# Designing an antibody against a TIR domain-containing protein

Our target is a TIR domain-containing protein, or possibly one domain of it: MKQVFVSFHYTAKDKSVNGFGNYVGEFNPDDYLNDLRNFILDLEEKITKVFEDQTKIPCAIKVMFWR

Here is the starting antibody Fv, numbered sequentially along each chain: VH: QVQLVQSGAEVKKPGASVKVSCKASGYNSNWYLMNWMRQAPGQGLEWMGWILYSAGYAKYADKFQGRVTFTLDTSISTAYMELSRLRSDDTAVYYCARQEMGPDKTIEYWGQGTLVTVSS VL: DVVMTQSPLSLPVTLGQPASISCRSSQSLLDSDGTNKLHWYLQKPGQSPQLLIYKASNRASGVPDRFSGSGSGTDFTLKISRVEAEDVGVYYCMQDLQLPNTFGQGTKLEIK

Co-folded model of the target and the binder:
């Protein structure tokens, strides 16, 4: 497990708000075994859940950078 | 380690406005909710709303809608709460409190509070 | 709005004895992810509130293990196994499942 820094863009589904955010989580990138697409989708899903749970605003998340 | 330092106590007359500042130092991410609460003397805590720091988008409790505005100056890591048309029952200690975004996060880091006294 | 009701509102306790504080919500605080969005805060005299327990039962960093939280749905309890002098203050429960976030009235714990 290692810390992964993620930069992303968020857009509310009703378009009331958009912006950029940073997220640090613990992941094991080796569990994805060169499947970067599924890794990015998993990051987007996890960040979406955090945003929606805390703001109560449905959103779409796009990962822009990770390392 | 996040530290929040608020502006000093204020005395206002009814009908005036007050603007309280809340400056963040230490770890300074751009993705969190800055909450505002108040506490009247000898009373409990009351949530006023939050601002999403990265976007400057705010939600207000209905009680304060139309009288309160949250703003940001991200260049100096500072959030502001402005309350207008003050009444004597607005006398309270006002707190900013930071809520990190994350799966197990809630309101965690609090400023020291700002006493606002509204009297004739 | 979700109404949070604490009892007792005043809790005198002998040093070294257990204490128990109840919080009841007007609606279930159990979220779809199986967690309860109920949190406990302590406001010591002259200080800002500090987080003690999040999601009903998880101790925040640095909180002694004599503090524990339990409950689900609408009924929650904060327990202190052995009250110490530094535990004096007002305890609040808070919910953040639905906006507006709401607090209980507070329970003032005092050493008698």
């Amino acid at each position: 497990m290692k810390q992964v820094f993620v930069s992303f863009h968020y857009t509310a589904k009703d378009k009331s708000v958009n912006g950029f955010g940073n997220y640090v989580g613990e992941f094991n990138p080796d569990d994805y075994l060169n499947d970067l697409r599924n890794f990015i989708l998993d990051l987007e899903e996890k960040i979406t859940k955090v945003f929606e749970d805390q703001t109560k605003i449905p959103c779409a998340i796009k990962v822009m950078f990770w390392r | 380690q996040v530290q929040l330092v608020q502006s000093g106590a204020e005395v206002k007359k009814p009908g005036a406005s007050v603007k309280v500042s809340c400056k963040a130092s230490g770890y300074n991410s751009n993705w969190y909710l800055m909450n505002w609460m108040r506490q009247a003397p000898g009373q409990g805590l009351e949530w006023m709303g939050w601002i999403l720091y990265s976007a400057g988008y705010a939600k207000y409790a209905d009680k304060f809608q139309g009288r309160v505005t949250f703003t940001l100056d991200t260049s100096i890591s500072t959030a502001y709460m402005e309350l207008s048309r003050l009444r004597s029952d607005d006398t309270a200690v006002y707190y900013c409190a930071r809520q990190e975004m994350g799966p197990d996060k809630t309101i965690e880091y609090w400023g020291q509070g700002t006493l606002v006294t509204v009297s004739s | 709005d979700v109404v949070m009701t604490q009892s007792p509102l005043s809790l005198p306790v002998t040093l070294g004895q257990p204490a128990s504080i109840s919080c009841r919500s007007s609606q279930s605080l159990l979220d779809s992810d199986g967690t309860n969005k109920l949190h406990w805060y302590l406001q010591k005299p002259g200080q800002s509130p500090q987080l003690l327990i999040y999601k009903a039962s998880n101790r925040a960093s640095g909180v002694p293990d004599r503090f524990s939280g339990s409950g689900s749905g609408t009924d929650f309890t904060l327990k202190i196994s052995r009250v110490e002098a530094e535990d004096v203050g007002v305890y609040y429960c808070m919910q953040d499942l639905q906006l507006p976030n709401t607090f209980g009235q507070g329970t003032k714990l005092e050493i008698k």

Nothing here has been measured: the structures and all effects on binding are a model's predictions.

## Heavy CDR2 and the light-chain loops

We begin with heavy A55S and light D33Y, L99Y and N101Y. Heavy Ala55 rests on target Tyr10. Light Asp33 touches target Lys49, near the like charge of target Asp53. Light Leu99 meets target Lys56, and light Asn101 has no regular partner.

The modelled interface improves, and this mutant becomes the running best. Heavy Ser55 hydrogen-bonds to target Tyr10, and light Tyr99 to the backbone of target Thr55. Light Tyr33 keeps its contact without the repelling charge, while light Tyr101 grazes the target. Any of these could contribute.

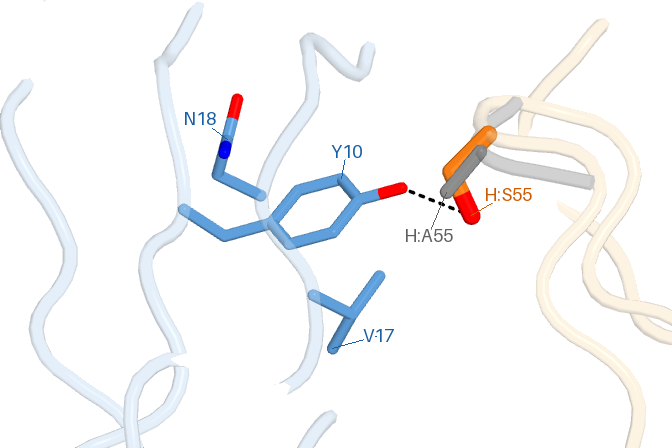
Heavy A55S is shown with the old side chain gray, the new one orange, and target Tyr10, Val17 and Asn18 blue. These views use one predicted model apiece and draw its polar contacts as dashes; the text counts only contacts that most of the models share.

Next comes heavy N28S, at an asparagine with no lasting target contact. The modelled interface is essentially unchanged, so we keep Asn28. Serine finds no partner either, which probably explains the indifference.

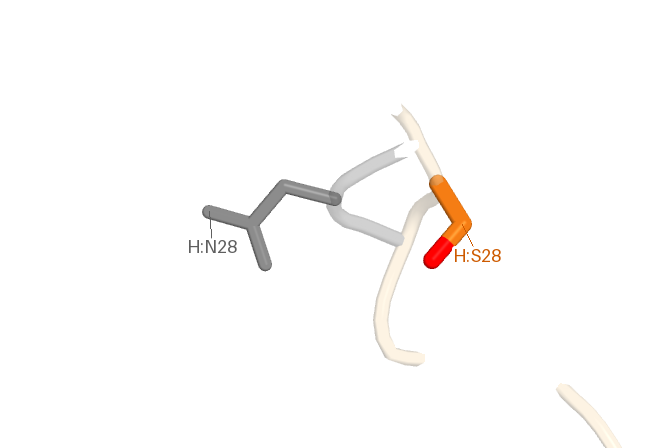
Heavy N28S appears with no target residue nearby.

Now take heavy S55R with light D96E. The serine bonds to target Tyr10, and the aspartate has a backbone hydrogen bond with target Lys56. The modelled interface deteriorates. Glutamate preserves the backbone bond, but arginine leaves Tyr10 and only brushes target Val17 and Asn18. I suspect it is too long here, although the pair cannot settle that.

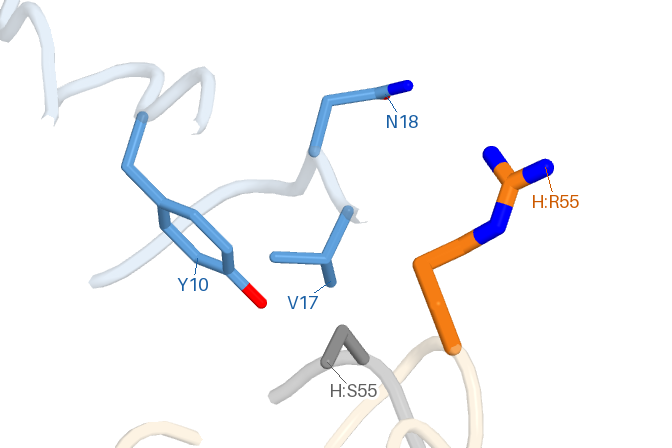
Heavy S55R sits beside target Tyr10, Val17 and Asn18.

## Around target Gln54 to Ile57

Heavy L33D and G102T both concern target Gln54, which the leucine lies against and the glycine holds through a backbone hydrogen bond. The modelled interface deteriorates sharply, and the antibody can no longer be placed reliably. Burying a charge may be costly, but we have no trustworthy contacts to check.

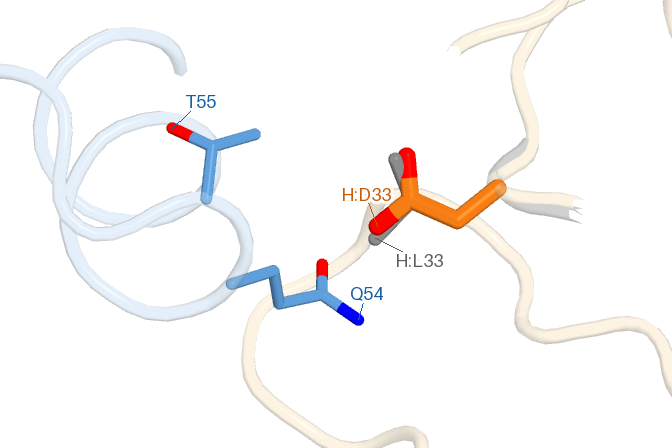
Heavy L33D is overlaid on the earlier pose, by target Gln54 and Thr55.

What about heavy Y57Q alone? The tyrosine spans target Ser16, Val17 and Ile57. With glutamine, the modelled interface deteriorates. Only the Val17 contact survives, suggesting that a broad ring bridges these target loops better than a narrow, flexible side chain.

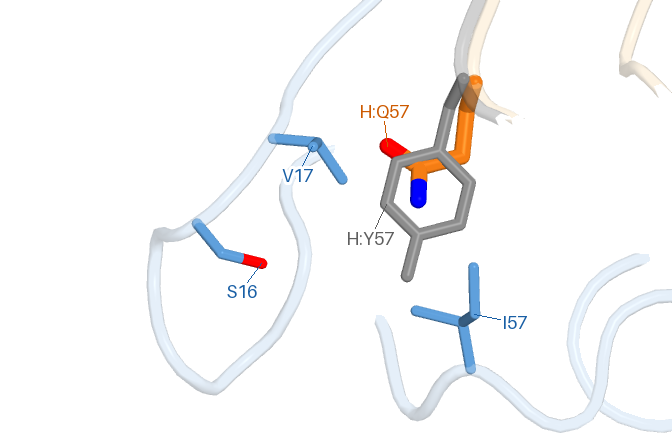
Heavy Y57Q faces target Ser16, Val17 and Ile57.

Heavy S54N and light Y99K come together. The serine hydrogen-bonds to target Tyr10, while the tyrosine bonds to target Thr55's backbone and leans on Lys56. We see a large deterioration in the modelled interface. Asparagine switches to the backbone of target Phe20. Lysine keeps the Thr55 bond but abandons Lys56, plausibly repelled by its charge. Either mutation could be responsible.

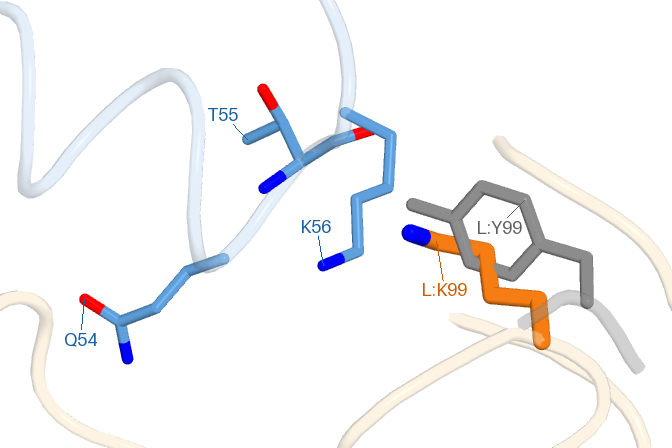
Light Y99K is drawn with target Gln54, Thr55 and Lys56.

Heavy E100Q removes the charge from a residue whose backbone bonds to target Gln54. The modelled interface holds level, and the running best stands. Glutamine makes the same bond, so the charge seems dispensable.

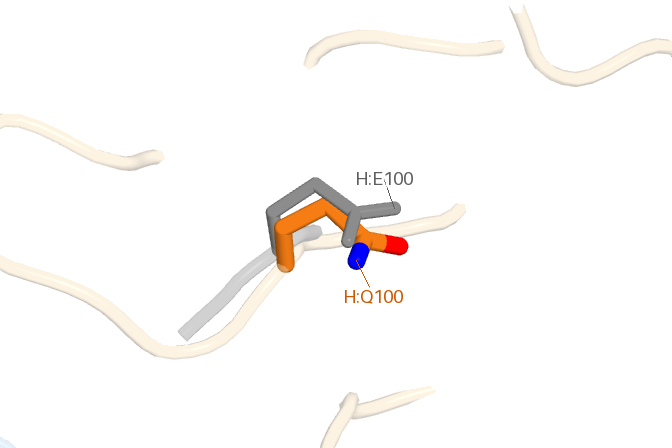
Heavy E100Q is shown without neighboring target residues.

Now consider heavy G102I, replacing the glycine whose backbone also bonds to target Gln54. The modelled interface improves, and we carry Ile102 forward. It trades that bond for contact with target Tyr23, while heavy Leu33 gains target Thr55 and heavy Gln99 gains Gln54. Covering an aromatic ring with a hydrophobic side chain apparently outweighs the lost bond.

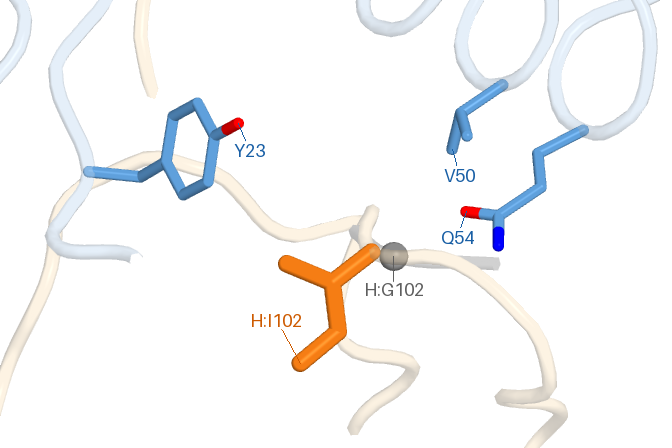
Heavy G102I lies among target Tyr23, Val50 and Gln54.

## Target Tyr10 and heavy CDR3

Heavy S55L replaces a serine hydrogen-bonded to target Tyr10. Here the modelled interface deteriorates badly. Leucine touches target Tyr10 and Gly19 but cannot supply the bond. Heavy Ser54 loses its own Tyr10 bond too, and heavy Leu52 leaves target Phe51. This corner seems to suit a small hydroxyl-bearing residue, with bulk disturbing the neighbors.

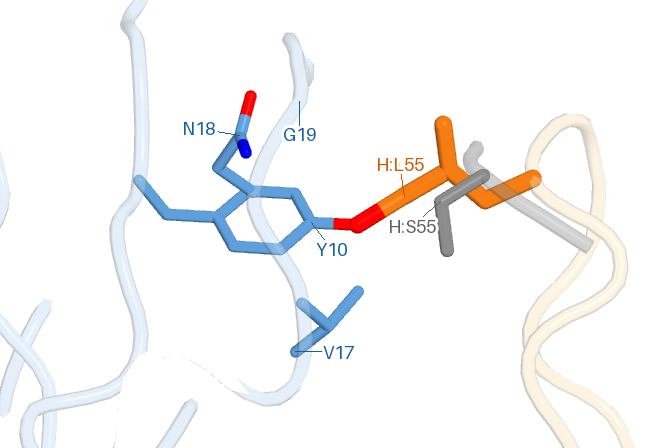
Heavy S55L appears with target Tyr10, Val17, Asn18 and Gly19.

The next mutant combines heavy W31F with three reversions: heavy S55A, light Y99L and light Y101N. The tryptophan contacts target Phe8, Tyr10, Gly21, Tyr23 and Phe51. The others hydrogen-bond, respectively, to target Tyr10 and the backbones of Thr55 and Gln54.

The modelled interface deteriorates steeply. Those bonds vanish, and phenylalanine reaches neither Tyr10 nor Tyr23. Both the smaller ring and the missing hydroxyls may matter.

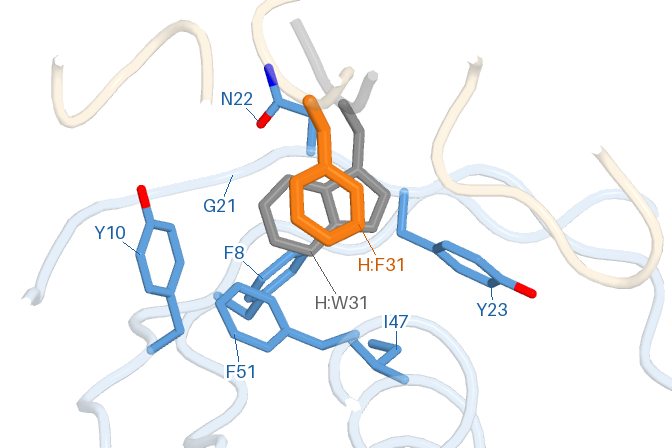
Heavy W31F is surrounded by target residues including Phe8, Tyr10, Tyr23 and Phe51.

With heavy E100H, we revisit the glutamate and its backbone bond to target Gln54. The modelled interface comes out about even, so glutamate stays. Histidine only skims Gln54, but heavy Gln99 now bonds to it, perhaps compensating.

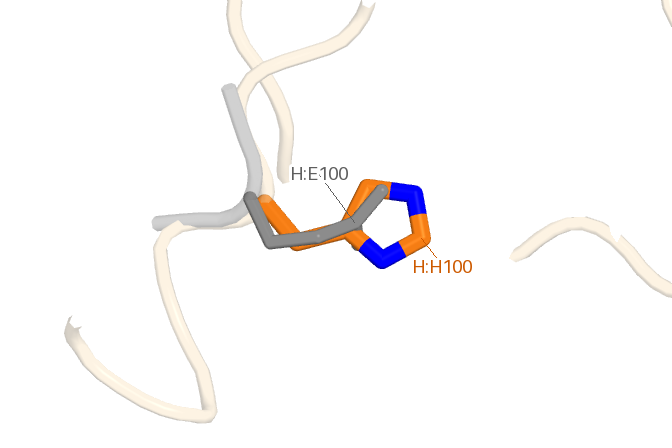
Heavy E100H has no target residue close enough to draw.

Further along the loop are heavy K105V and T106E. The lysine's backbone bonds to target Gln54, and the threonine has no consistent contact. The modelled interface improves, and both mutations join the running best.

Neither new residue steadily touches the target, so direct contacts don't explain this. The loops may settle differently: heavy Asn30, Trp31 and Met101 gain target Gly21, Ile47 and Val50, respectively, although heavy Glu100 loses its backbone bond.

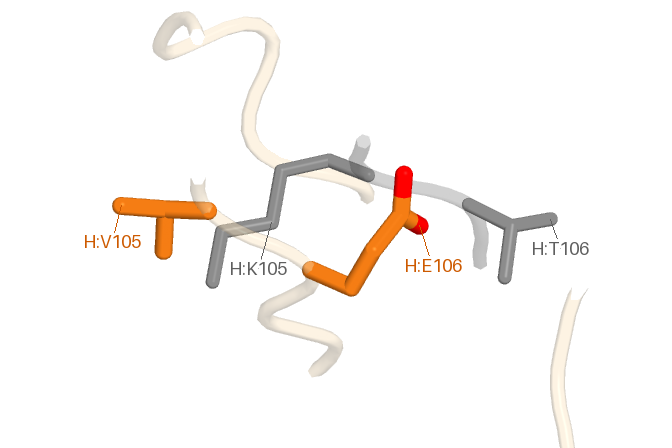
Heavy K105V and T106E are shown with the old binder overlaid on the new pose.

## Heavy CDR1, its neighbors and light CDR3

Let's turn to heavy N30K with light Y99H. The asparagine hydrogen-bonds to target Phe20 and Asn22 and touches Gly21, while the tyrosine engages target Thr55 and Lys56. The result is a deterioration of the modelled interface. Lysine merely grazes Asn22, and histidine keeps Lys56 but loses the bond to Thr55's backbone. Each probably puts its hydrogen-bonding group at an unsuitable distance.

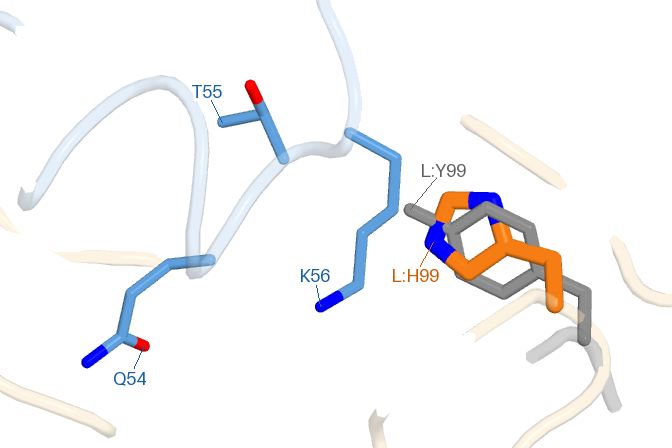
Light Y99H sits by target Gln54, Thr55 and Lys56.

Next are heavy L33S, W50N and S55N, with light Y101H. The leucine contacts target Gln54 and Thr55, the tryptophan contacts Thr55, and the serine now only skims Tyr10, Val17 and Asn18. Light Tyr101 bonds to target Gln54's backbone and touches Lys56.

The modelled interface deteriorates severely, leaving no dependable arrangement to inspect. Lost hydrophobic cover around target Thr55 is one possible cause.

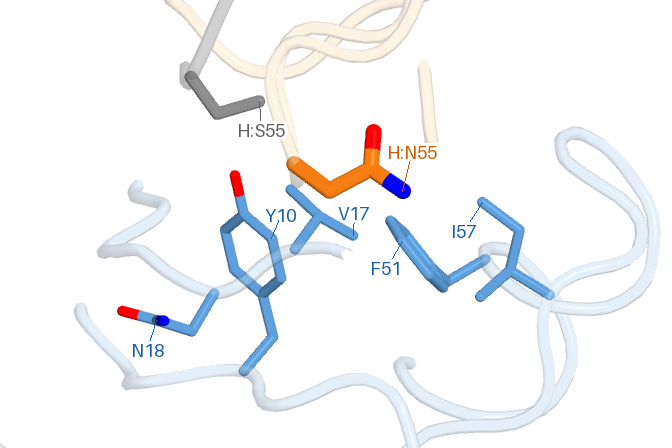
Heavy S55N is laid onto the earlier pose, near target Tyr10, Val17, Asn18, Phe51 and Ile57.

Now we have heavy W31A, S54I and Y57I, plus light Y99T. Heavy Trp31 sits among the target's aromatic rings, heavy Ser54 bonds to target Tyr10, and heavy Tyr57 spans target Ser16, Val17 and Ile57. Light Tyr99 holds target Thr55 and Lys56.

Deterioration of the modelled interface is large, and the antibody's placement becomes uncertain. Removing three aromatic side chains probably strips away too much packing, but we cannot apportion the loss.

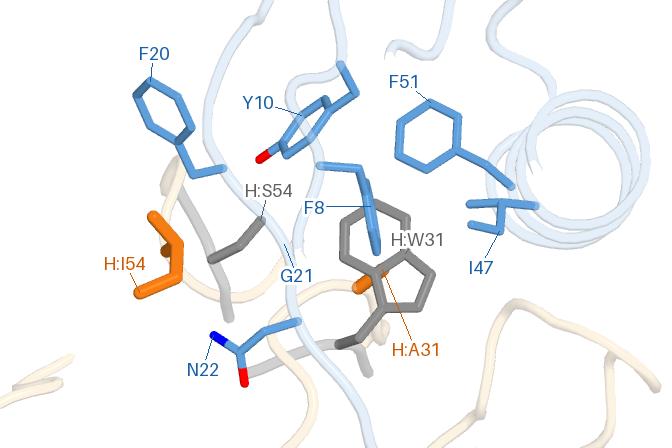
Heavy W31A and S54I are overlaid on the earlier pose, with target residues including Phe8, Tyr10, Phe20 and Phe51.

Consider heavy N30D, L33N and Q99I with light Y101F. The asparagine bonds to the target backbone at Phe20 and Asn22, and the other three all contact target Gln54. The modelled interface deteriorates greatly.

Aspartate still bonds to Asn22 but loses the backbone bonds, perhaps because it lacks the amide's donor. Phenylalanine loses the Gln54 bond, and isoleucine hardly reaches that residue. Heavy Asn33 gains a bond to target Gln54's backbone, apparently too little compensation.

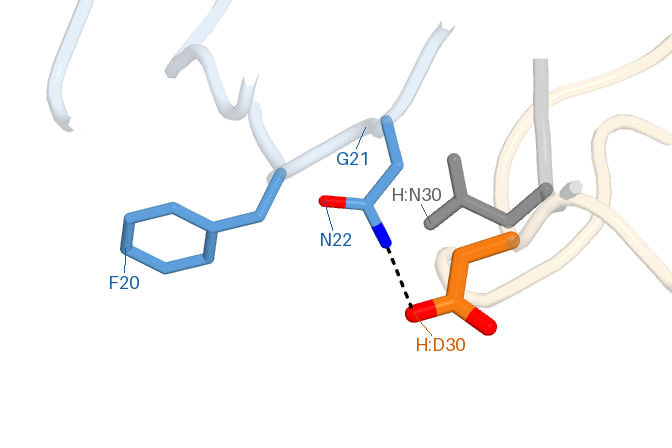
Heavy N30D faces target Phe20, Gly21 and Asn22.

Heavy Y27F and light Y99W exchange one aromatic for another. Heavy Tyr27 touches target Val24, and light Tyr99 bonds to target Thr55's backbone while resting on Lys56. In this mutant the modelled interface deteriorates. Phenylalanine lets go of Val24, while tryptophan lies against Thr55 and Lys56 without the bond. A tyrosine hydroxyl seems useful at one or both positions.

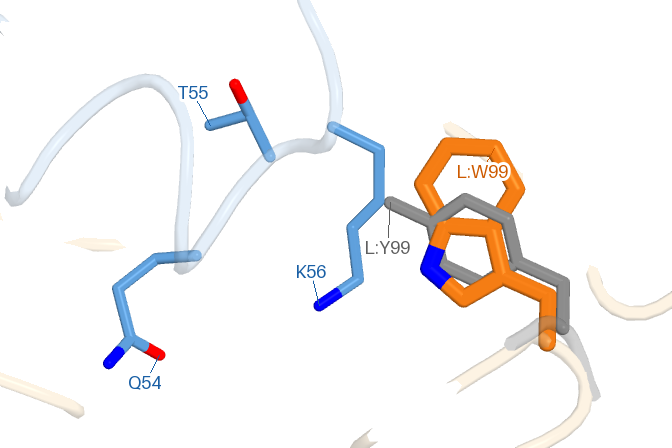
Light Y99W appears beside target Gln54, Thr55 and Lys56.

Take heavy N30Q, S54F and D104Y with light D96Y. Heavy Asn30 bonds to target Phe20 and Asn22, and heavy Ser54 to target Tyr10. Heavy Asp104 forms a salt bridge with target Lys46, and light Asp96 has its backbone bond with target Lys56.

The modelled interface deteriorates markedly. All those interactions disappear, and the replacements graze the target at most. Larger side chains probably fit these short polar links poorly, though no mutation is isolated.

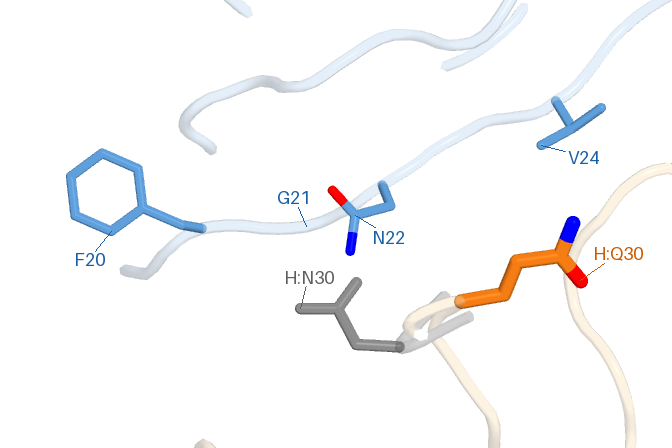
Heavy N30Q is drawn with target Phe20, Gly21, Asn22 and Val24.

## The whole interface

The overall best carries heavy A55S, G102I, K105V and T106E, and light D33Y, L99Y and N101Y. Its modelled interface is greatly improved over the start and is predicted with confidence.

Here is its sequence: VH: QVQLVQSGAEVKKPGASVKVSCKASGYNSNWYLMNWMRQAPGQGLEWMGWILYSSGYAKYADKFQGRVTFTLDTSISTAYMELSRLRSDDTAVYYCARQEMIPDVEIEYWGQGTLVTVSS VL: DVVMTQSPLSLPVTLGQPASISCRSSQSLLDSYGTNKLHWYLQKPGQSPQLLIYKASNRASGVPDRFSGSGSGTDFTLKISRVEAEDVGVYYCMQDLQYPYTFGQGTKLEIK

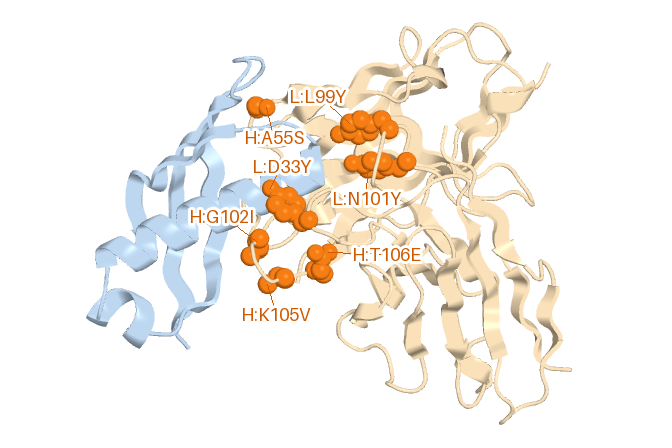
The final complex shows the target pale blue, the binder pale orange, and side chains differing from the start as orange spheres.

So what does this target want? The predictions favor hydrophobic cover for its aromatic face, with tryptophan at heavy 31 and isoleucine at heavy 102, plus tyrosine at heavy 57 across the adjoining loops. Heavy Leu33, Trp50, Leu52, Met101 and Pro103 complete the packing.

Around that, they favor short polar side chains: asparagine at heavy 30 for the target backbone, serines at heavy 54 and 55 by target Tyr10, and aspartate at heavy 104 opposite target Lys46. Tyrosines at light 99 and 101 combine bonds to the target backbone with contact on target Lys56. Heavy 100 tolerates glutamine or histidine, and the heavy Val105 and Glu106 pair seems to help indirectly.

Single mutations support the preferences at heavy 55, 57 and 102, while the others rest on combined mutations or contacts alone. The predictions argue against bulk at heavy 54 and 55, smaller side chains at heavy 31 and 57, polar residues at heavy 33 and 50, and replacing the tyrosines of light CDR3.